A site that mixes exposed hydrocarbon with amide and carboxylate side chains poses a chemical problem: a binder must cover the nonpolar surface without stranding polar groups away from water. The site examined here, a helical face and its neighbouring loops and strands, belonged to a YCII-related domain-containing protein from Actinomycetes, and the binder was a nanobody. All structures and binding changes were computed predictions, not experimental observations.

Target sequence: MQYSLLLHAPEPGDADVSPEQMASFQTAFDLYAKSLESAGVLVAVDILQPSSASTTVTLRDGNPRVQDGPFAASREQLAGSFVVDVPDLDAAIAWAEKNPGAQYGVIEIRPSAIVYRGGEWITTR

Starting nanobody: QVQLVESGGGLVQAGGSLRLSCAASGFSLLFYVQAWYRQAPGKEREWVAAIFQLFGFRKYADSVKGRFTISRDNAKNTVYLQMNSLKPEDTAVYYCYVHGGSTYWGQGTQVTVSA

Here is the predicted structure of the unmutated complex.
Amino acid sequence: MQYSLLLHAPEPGDADVSPEQMASFQTAFDLYAKSLESAGVLVAVDILQPSSASTTVTLRDGNPRVQDGPFAASREQLAGSFVVDVPDLDAAIAWAEKNPGAQYGVIEIRPSAIVYRGGEWITTR
Amino acid sequence: QVQLVESGGGLVQAGGSLRLSCAASGFSLLFYVQAWYRQAPGKEREWVAAIFQLFGFRKYADSVKGRFTISRDNAKNTVYLQMNSLKPEDTAVYYCYVHGGSTYWGQGTQVTVSA
């Protein structure tokens, strides 16, 4: 079963962490990604730029709109995702608890419905 | 070989601006912490500003908040320090710092702010 571990975090202009704590987060996330890979459960990791780099696009009644900024103005923003293939939700929760981002923000666990791969729509097991 | 090449230092009058650059070669800066440190004559090296891609982390020393801005250009593999409203007390050698598994230092660039 494939799950997205969606990392949400605050985006302060002056971080509430020291440079040493930044280095600790860097090391912890690197080890976390490697542990997922070593366990054979890692599908993808995507670390996003801050929400200020976002662009939104809508098409309403044939009228396109392209706007700077995130879809929703929020204190916590999507910062990245870890996509994992694990047996069940209990296994996904166990990995989410080990994610260093759980200490700083929120990990939202969302099961995949279907994926597009190699020209085909596939269910995840 | 990992190299950090600093540039942009020099002599400037108080109230002026400088932009320091630190270009990395031999590795990608993408998942590394970058920082600027400075050392004035007779003083210990002190941290000035830091940036890390995760969560958009940026942190400044109190003495430079509102005047200095750290940024990076991933395409050029370069980190910047924009220094505005410079003061004589900002006079120092500025060092580029990069951390990710190992720690790397640049050779330093001199900034001199005259009264």

Residues were numbered sequentially along each chain, not by an antibody scheme. Every mutation was made in the binder, and each variant was built on and compared with the incumbent, the best design up to that point.

The first variant was F31→G + L54→F + F57→M + G100→V. Binder F31 had contacted target Q26, F29 and D30, L54 target F29 and I47, and F57 target V17, M22, F25 and Y104, while G100 grazed target Q26. It seemed that the mutations left predicted affinity about where it was, and they were not kept. The pose shifted, placing F54 against target Q26 and F29 and M57 against target P12 and P50, with G31 and V100 making little or no contact. Gains and losses may have cancelled.

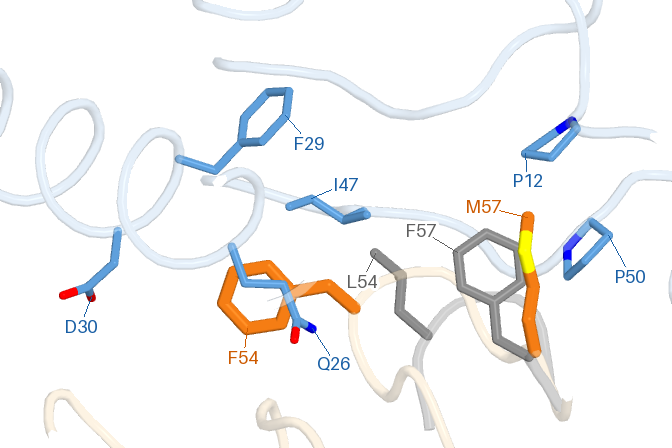
F57→M and L54→F near target P12, Q26, F29 and P50, with the old binder laid onto the new pose, old side chains in gray, new ones in orange and target residues in blue. These views use one predicted model apiece and draw its polar contacts as dashes; a bond that most other predictions lack is treated as absent in the text.

F31→G alone removed the ring that lay against target Q26, F29 and D30, at a position that also made a backbone hydrogen bond to Q26. With this mutation, the target was predicted to find the binder a far looser partner. No reliable pose emerged. The ring's packing probably mattered, and the accompanying mutations in the previous variant had apparently offset its loss.

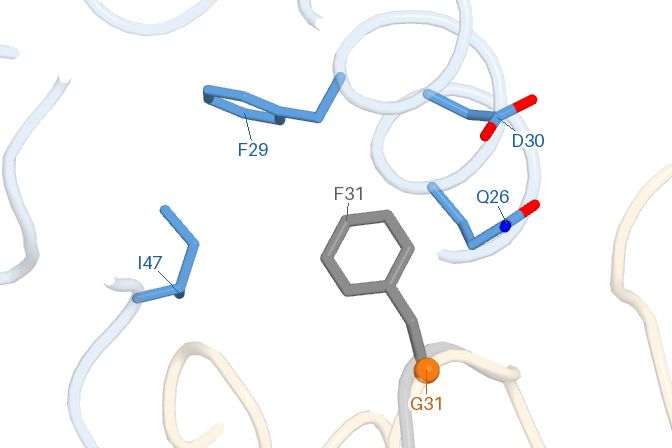
F31→G beside target Q26, F29, D30 and I47.

V33→P replaced a CDR1 valine that rested on target M22 and Q26. Following the mutation, the modelled complex was much less stable, and its geometry was uncertain. Proline lacks an amide hydrogen and restricts the backbone, so it may have distorted the end of the loop.

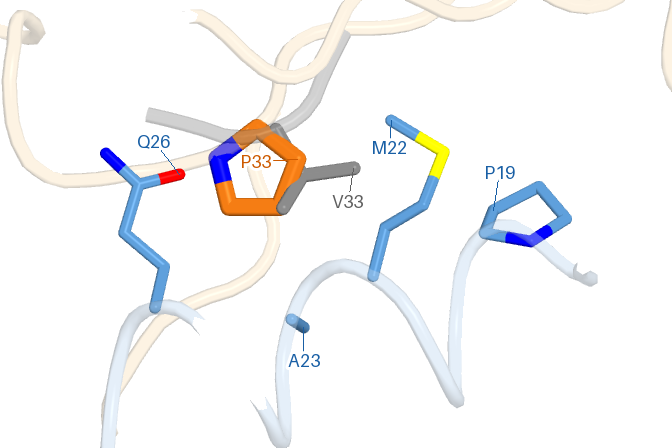
V33→P with target P19, M22, A23 and Q26.

F31→L + V33→P + F52→L + F57→D altered residues that together covered the target helix from M22 to D30, with binder F52 on target M22, F25 and Q26. This variant was expected to bind far more weakly than the incumbent. It could not be placed with confidence. The proline had been damaging enough alone, although an aspartate on nonpolar surface could have added to the penalty.

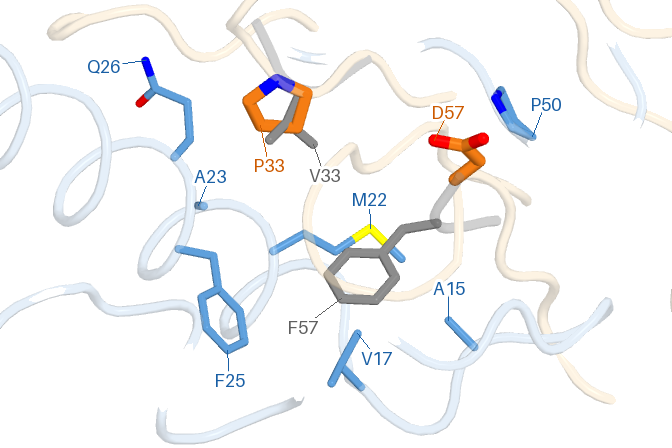
F57→D and V33→P, laid onto the earlier design's pose, near target V17, M22, F25 and Q26.

F31→V + F55→W + K59→R + G100→L changed two neighbours of target Q26, along with F55, which contacted target L7, A9, F29, A79 and Y104, and K59, which hydrogen-bonded to the backbone of target A15. Swapping these in left a much weaker predicted binder with no dependable pose. Tryptophan may have been too large for the space around F55, but no mutation was isolated.

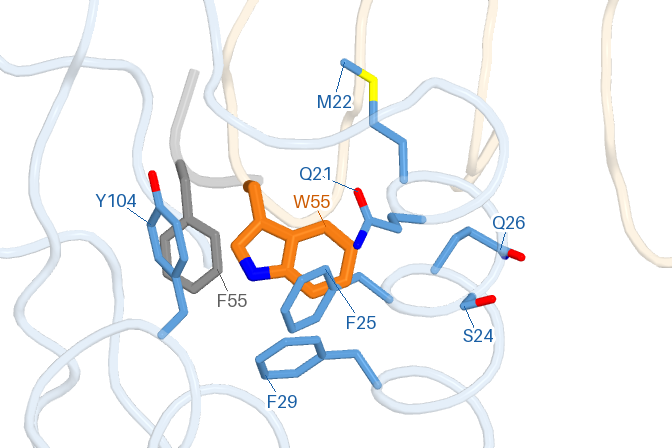
F55→W, laid onto the earlier design's pose, with target M22, F25, F29 and Y104.

F52→H exchanged the phenyl ring on target M22, F25 and Q26 for an imidazole. This appeared to leave computed affinity far lower, and the binding mode was unresolved. A polar ring was probably a poor match for methionine and phenylalanine, which offer little to replace the water it must shed.

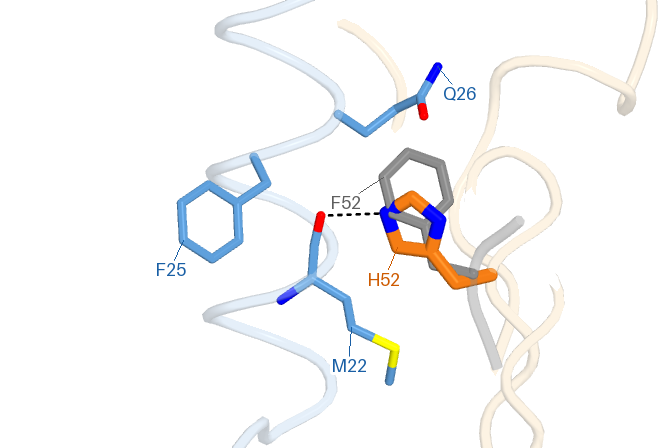
F52→H facing target M22, F25 and Q26.

K59→L removed the lysine that hydrogen-bonded to the backbone of target A15. With leucine engineered in, the target was predicted to find a tighter partner, and this variant became the incumbent. L59 lay against target D14 and M22. Binder W47, K65 and Y97 gained contacts with target S18, D14 and P19, respectively, while binder A50 lost target P19. The broader packing plausibly outweighed the lost hydrogen bond.

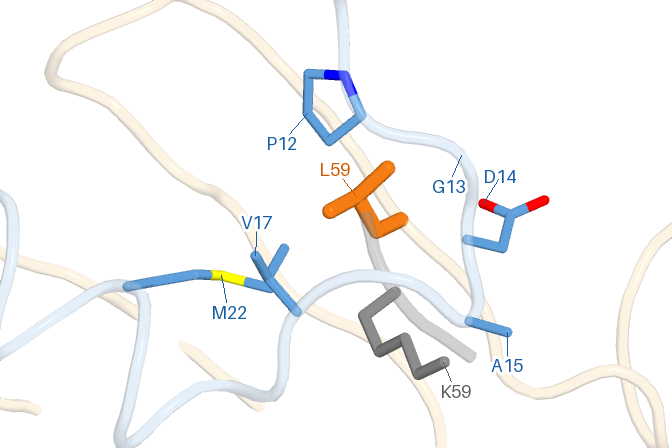
K59→L among target P12, D14, A15 and M22.

F52→M, made with L59 in place, replaced a ring that now touched target M22 and F25. The resulting complex was computed to be more stable, and the mutation was carried forward. M52 kept both partners and reached target Q26. Binder L59 traded target D14 for P12 and binder W47 met target A15, although target D14 lost a hydrogen bond with binder Y60 and came near the like-charged binder D62. A flexible nonpolar chain may have fitted the helix better than a rigid ring.

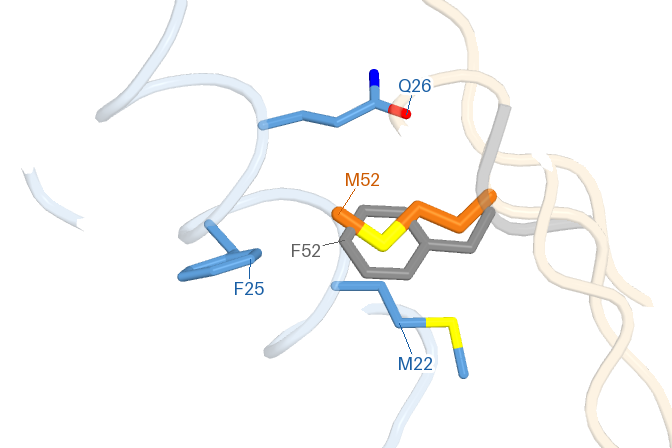
F52→M against target M22, F25 and Q26.

G56→L added a side chain where glycine had only brushed target Q49 and P50. The variant was expected to bind much more weakly than the incumbent. L56 contacted target Q49, and binder L59 gained target V17 as binder W47 lost target A15. These modest changes did not explain so large a loss; CDR2 may have needed a backbone conformation most accessible to glycine.

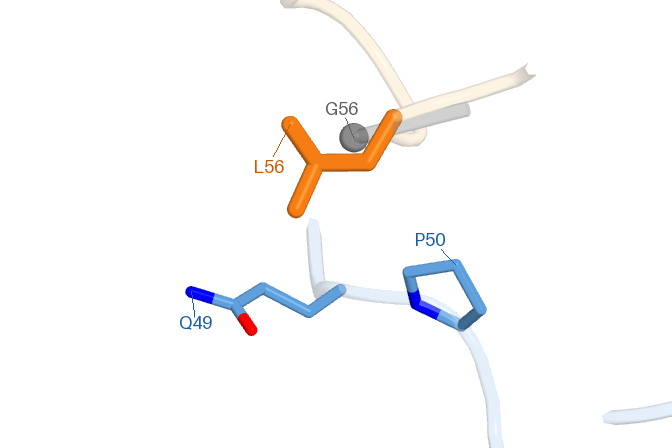
G56→L next to target Q49 and P50.

F31→H replaced the ring lying on target Q26 and D30. Swapping in histidine left a weaker predicted binder. H31 made a backbone hydrogen bond to target Q26 but lost the packing, while binder Y60 regained its bond to target D14 and binder L59 left target P12. Polar contact apparently did not make up for nonpolar coverage at position 31.

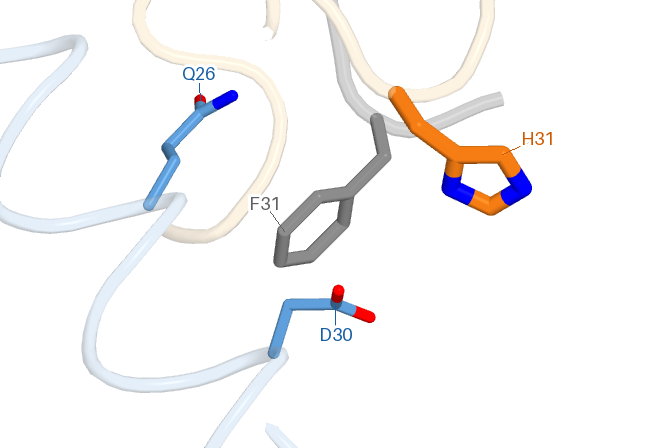
F31→H beside target Q26 and D30.

V33→I + L54→I + F55→L + F57→V reshaped four hydrophobic residues. In the incumbent, V33 met target P19, M22, A23 and Q26; L54 met target Q26, F29 and I47; F55 met target L7, F29, I47 and A79; and F57 now lay on target E11, P12 and P50. The combination seemed to leave modelled affinity far lower, with no trustworthy pose. Since all four stayed nonpolar, size and shape probably mattered, though the responsible position was unclear.

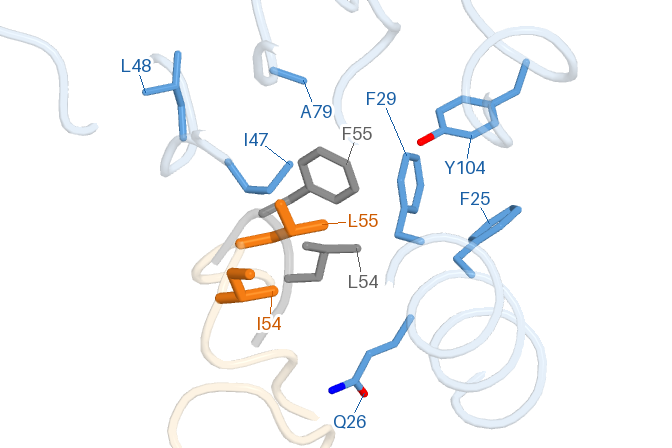
F55→L and L54→I near target F25, Q26, F29, I47 and A79.

Y32→G + M52→K + L54→I + G56→D changed M52 and L54, which together covered target M22, F25, Q26, F29 and I47, as well as Y32, which skimmed target Q26, and G56, close to target Q49 and P50. The target was predicted to find this a far looser partner. No pose could be assigned reliably. A charge facing nonpolar residues and the loss of G56 were both plausible causes.

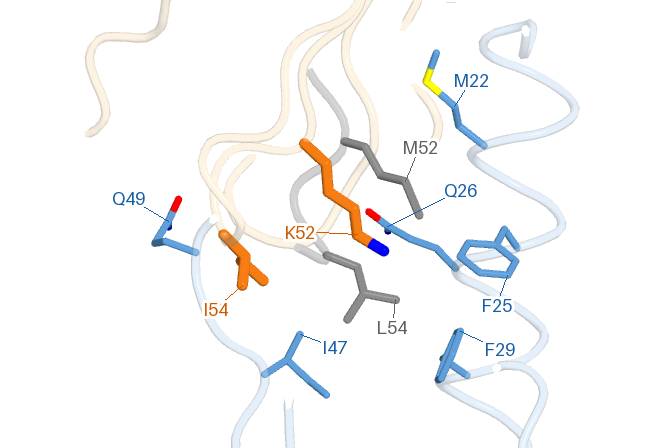
L54→I and M52→K, laid onto the earlier design's pose, with target M22, F25, F29 and I47.

Y32→N + M52→F + L54→M + F57→M altered three residues around target Q26 and the ring on target E11, P12 and P50. Following these mutations, the computed complex was less stable. N32 remained marginal and F52 kept the same partners, but M57 missed target E11. Backbone hydrogen bonds from binder positions 53 and 54 to target Q26 disappeared, as did contacts of binder W47 and F55 with target A15 and L7. Several small losses may have accumulated.

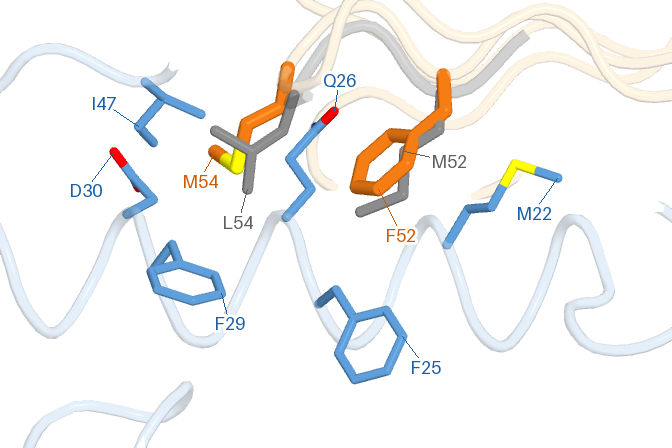
L54→M and M52→F along target M22, F25, Q26, F29 and I47.

L29→I + F31→L + Y32→N + S102→R involved F31, on target Q26 and D30, Y32, at the edge of target Q26, and two residues without persistent target contacts. This variant was expected to bind more tightly than the incumbent, and all four mutations were retained. L31 still rested on target Q26, and N32 made a backbone hydrogen bond to it, while I29 and R102 stayed out of the interface. Binder D62 no longer crowded target D14, and binder W47 lost target A15. The new bond and reduced repulsion could have helped, but no single mutation could be credited, and N32 had made no such bond in the preceding variant.

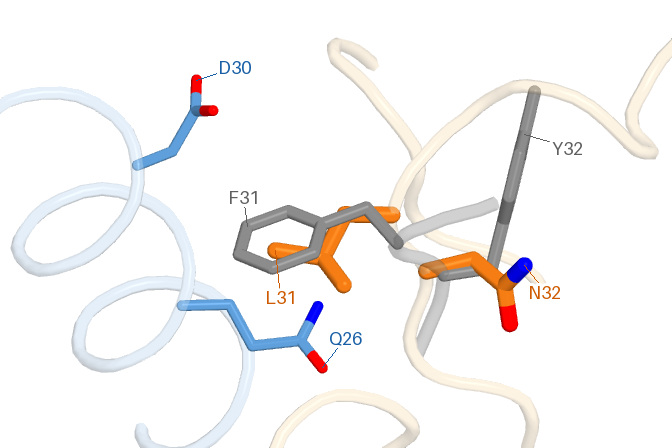
F31→L and Y32→N beside target Q26 and D30.

H99→N replaced a CDR3 histidine that touched target A23. Swapping in asparagine left a roughly equal predicted binder, and histidine was kept. N99 touched the same alanine, suggesting that this contact did not require a ring.

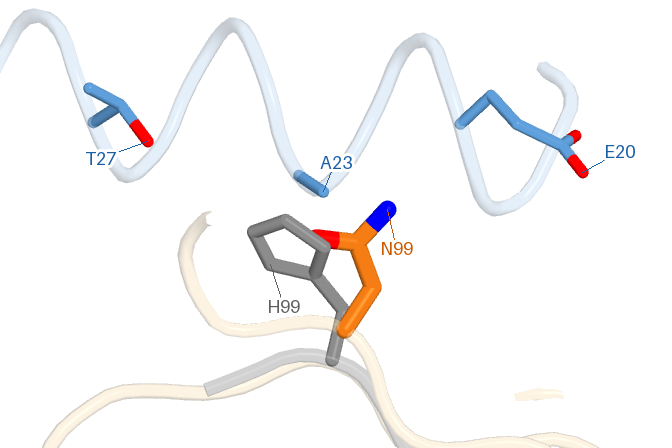
H99→N with target E20, A23 and T27.

F57→M, this time alone, removed the ring on target E11, P12 and P50. It appeared to leave predicted affinity lower. Of those partners M57 kept only P12, and binder Q53 lost its backbone hydrogen bond to target Q26, although binder A50 regained target P19. The broad ring probably bridged the two target loops better than a narrow chain did.

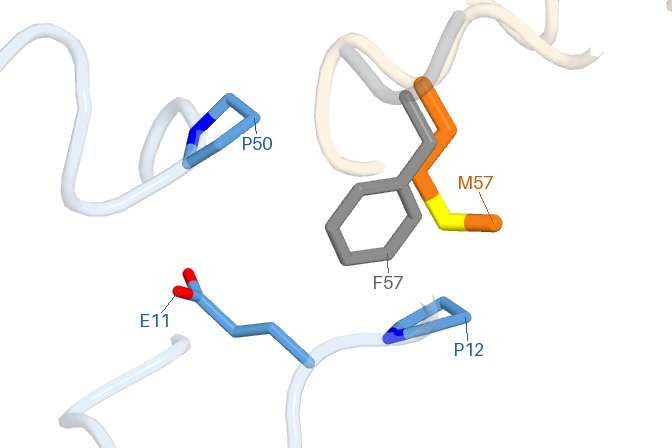
F57→M near target E11, P12 and P50.

M52→F restored the original residue where methionine contacted target M22, F25 and Q26. With phenylalanine back, the target was predicted to find the binder a looser partner. F52 touched the same residues, while binder W47 lost target S18 and binder L59 gained target D14. The contacts explained little, but methionine had now been preferred in two backgrounds, consistent with a subtle advantage in fit.

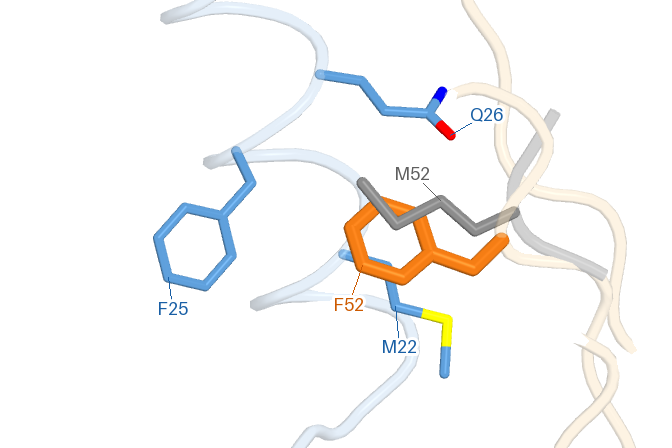
M52→F facing target M22, F25 and Q26.

N32→S + A50→Y + F55→V + H99→Y changed residues that had met, respectively, target Q26, target M22, the target patch of L7, F29, I47 and A79, and target A23. Following these mutations, the modelled complex was far less stable and had no well-defined pose. Valine may have underfilled the patch, or a tyrosine may have crowded the helix; the effects could not be separated.

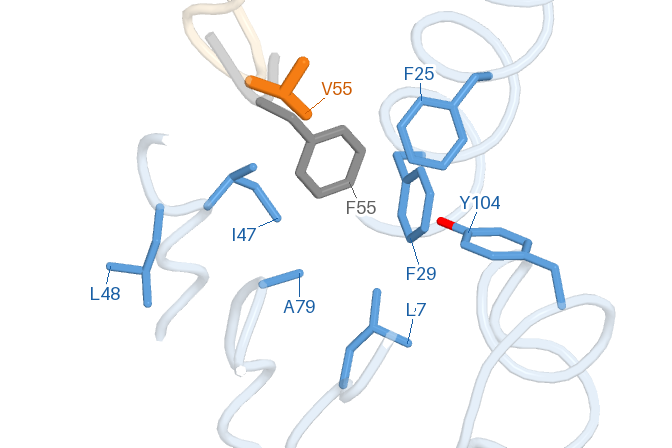
F55→V among target L7, F29, I47 and A79.

The best design overall carried L29→I + F31→L + Y32→N + F52→M + K59→L + S102→R. It was predicted to bind far better than the starting nanobody, with moderate confidence in the modelled interface.

Final nanobody: QVQLVESGGGLVQAGGSLRLSCAASGFSILLNVQAWYRQAPGKEREWVAAIMQLFGFRLYADSVKGRFTISRDNAKNTVYLQMNSLKPEDTAVYYCYVHGGRTYWGQGTQVTVSA

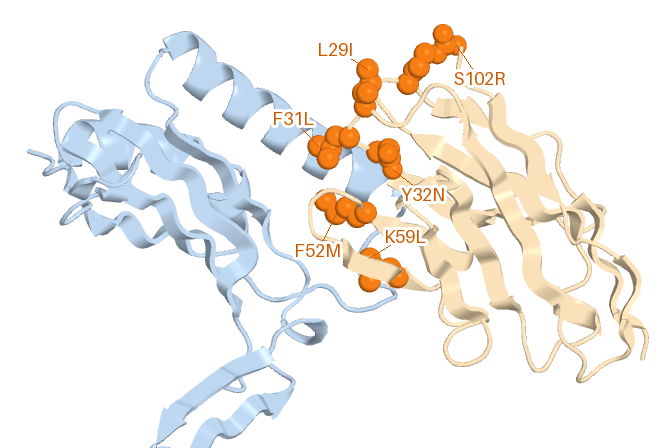
The whole final complex, with the target in pale blue, the binder in pale orange and side chains that differ from the start as orange spheres.

The predictions favored a closely fitted nonpolar CDR2 as the core of the interface. Single mutations supported flexible methionine at 52 against target M22 and F25, leucine at 59 against target P12 and M22, phenylalanine at 57 across target E11, P12 and P50, and glycine at 56. Binder L54 and F55 covered the patch around target F29 and I47, although they were varied only in combinations. In CDR1, the preference was for a sizeable nonpolar side chain at 31 and valine over proline at 33. Target Q26 was the polar focus, held by backbone hydrogen bonds with binder N32, Q53 and L54. At the margins, binder Y37 hydrogen-bonded to target E20, binder K65 formed a salt bridge with target D14, and position 99 accepted histidine or asparagine. The predictions argued against glycine or histidine alone at 31, proline at 33, histidine at 52, leucine at 56 and methionine alone at 57, and, less directly, against adding charge to the nonpolar core or resizing F55.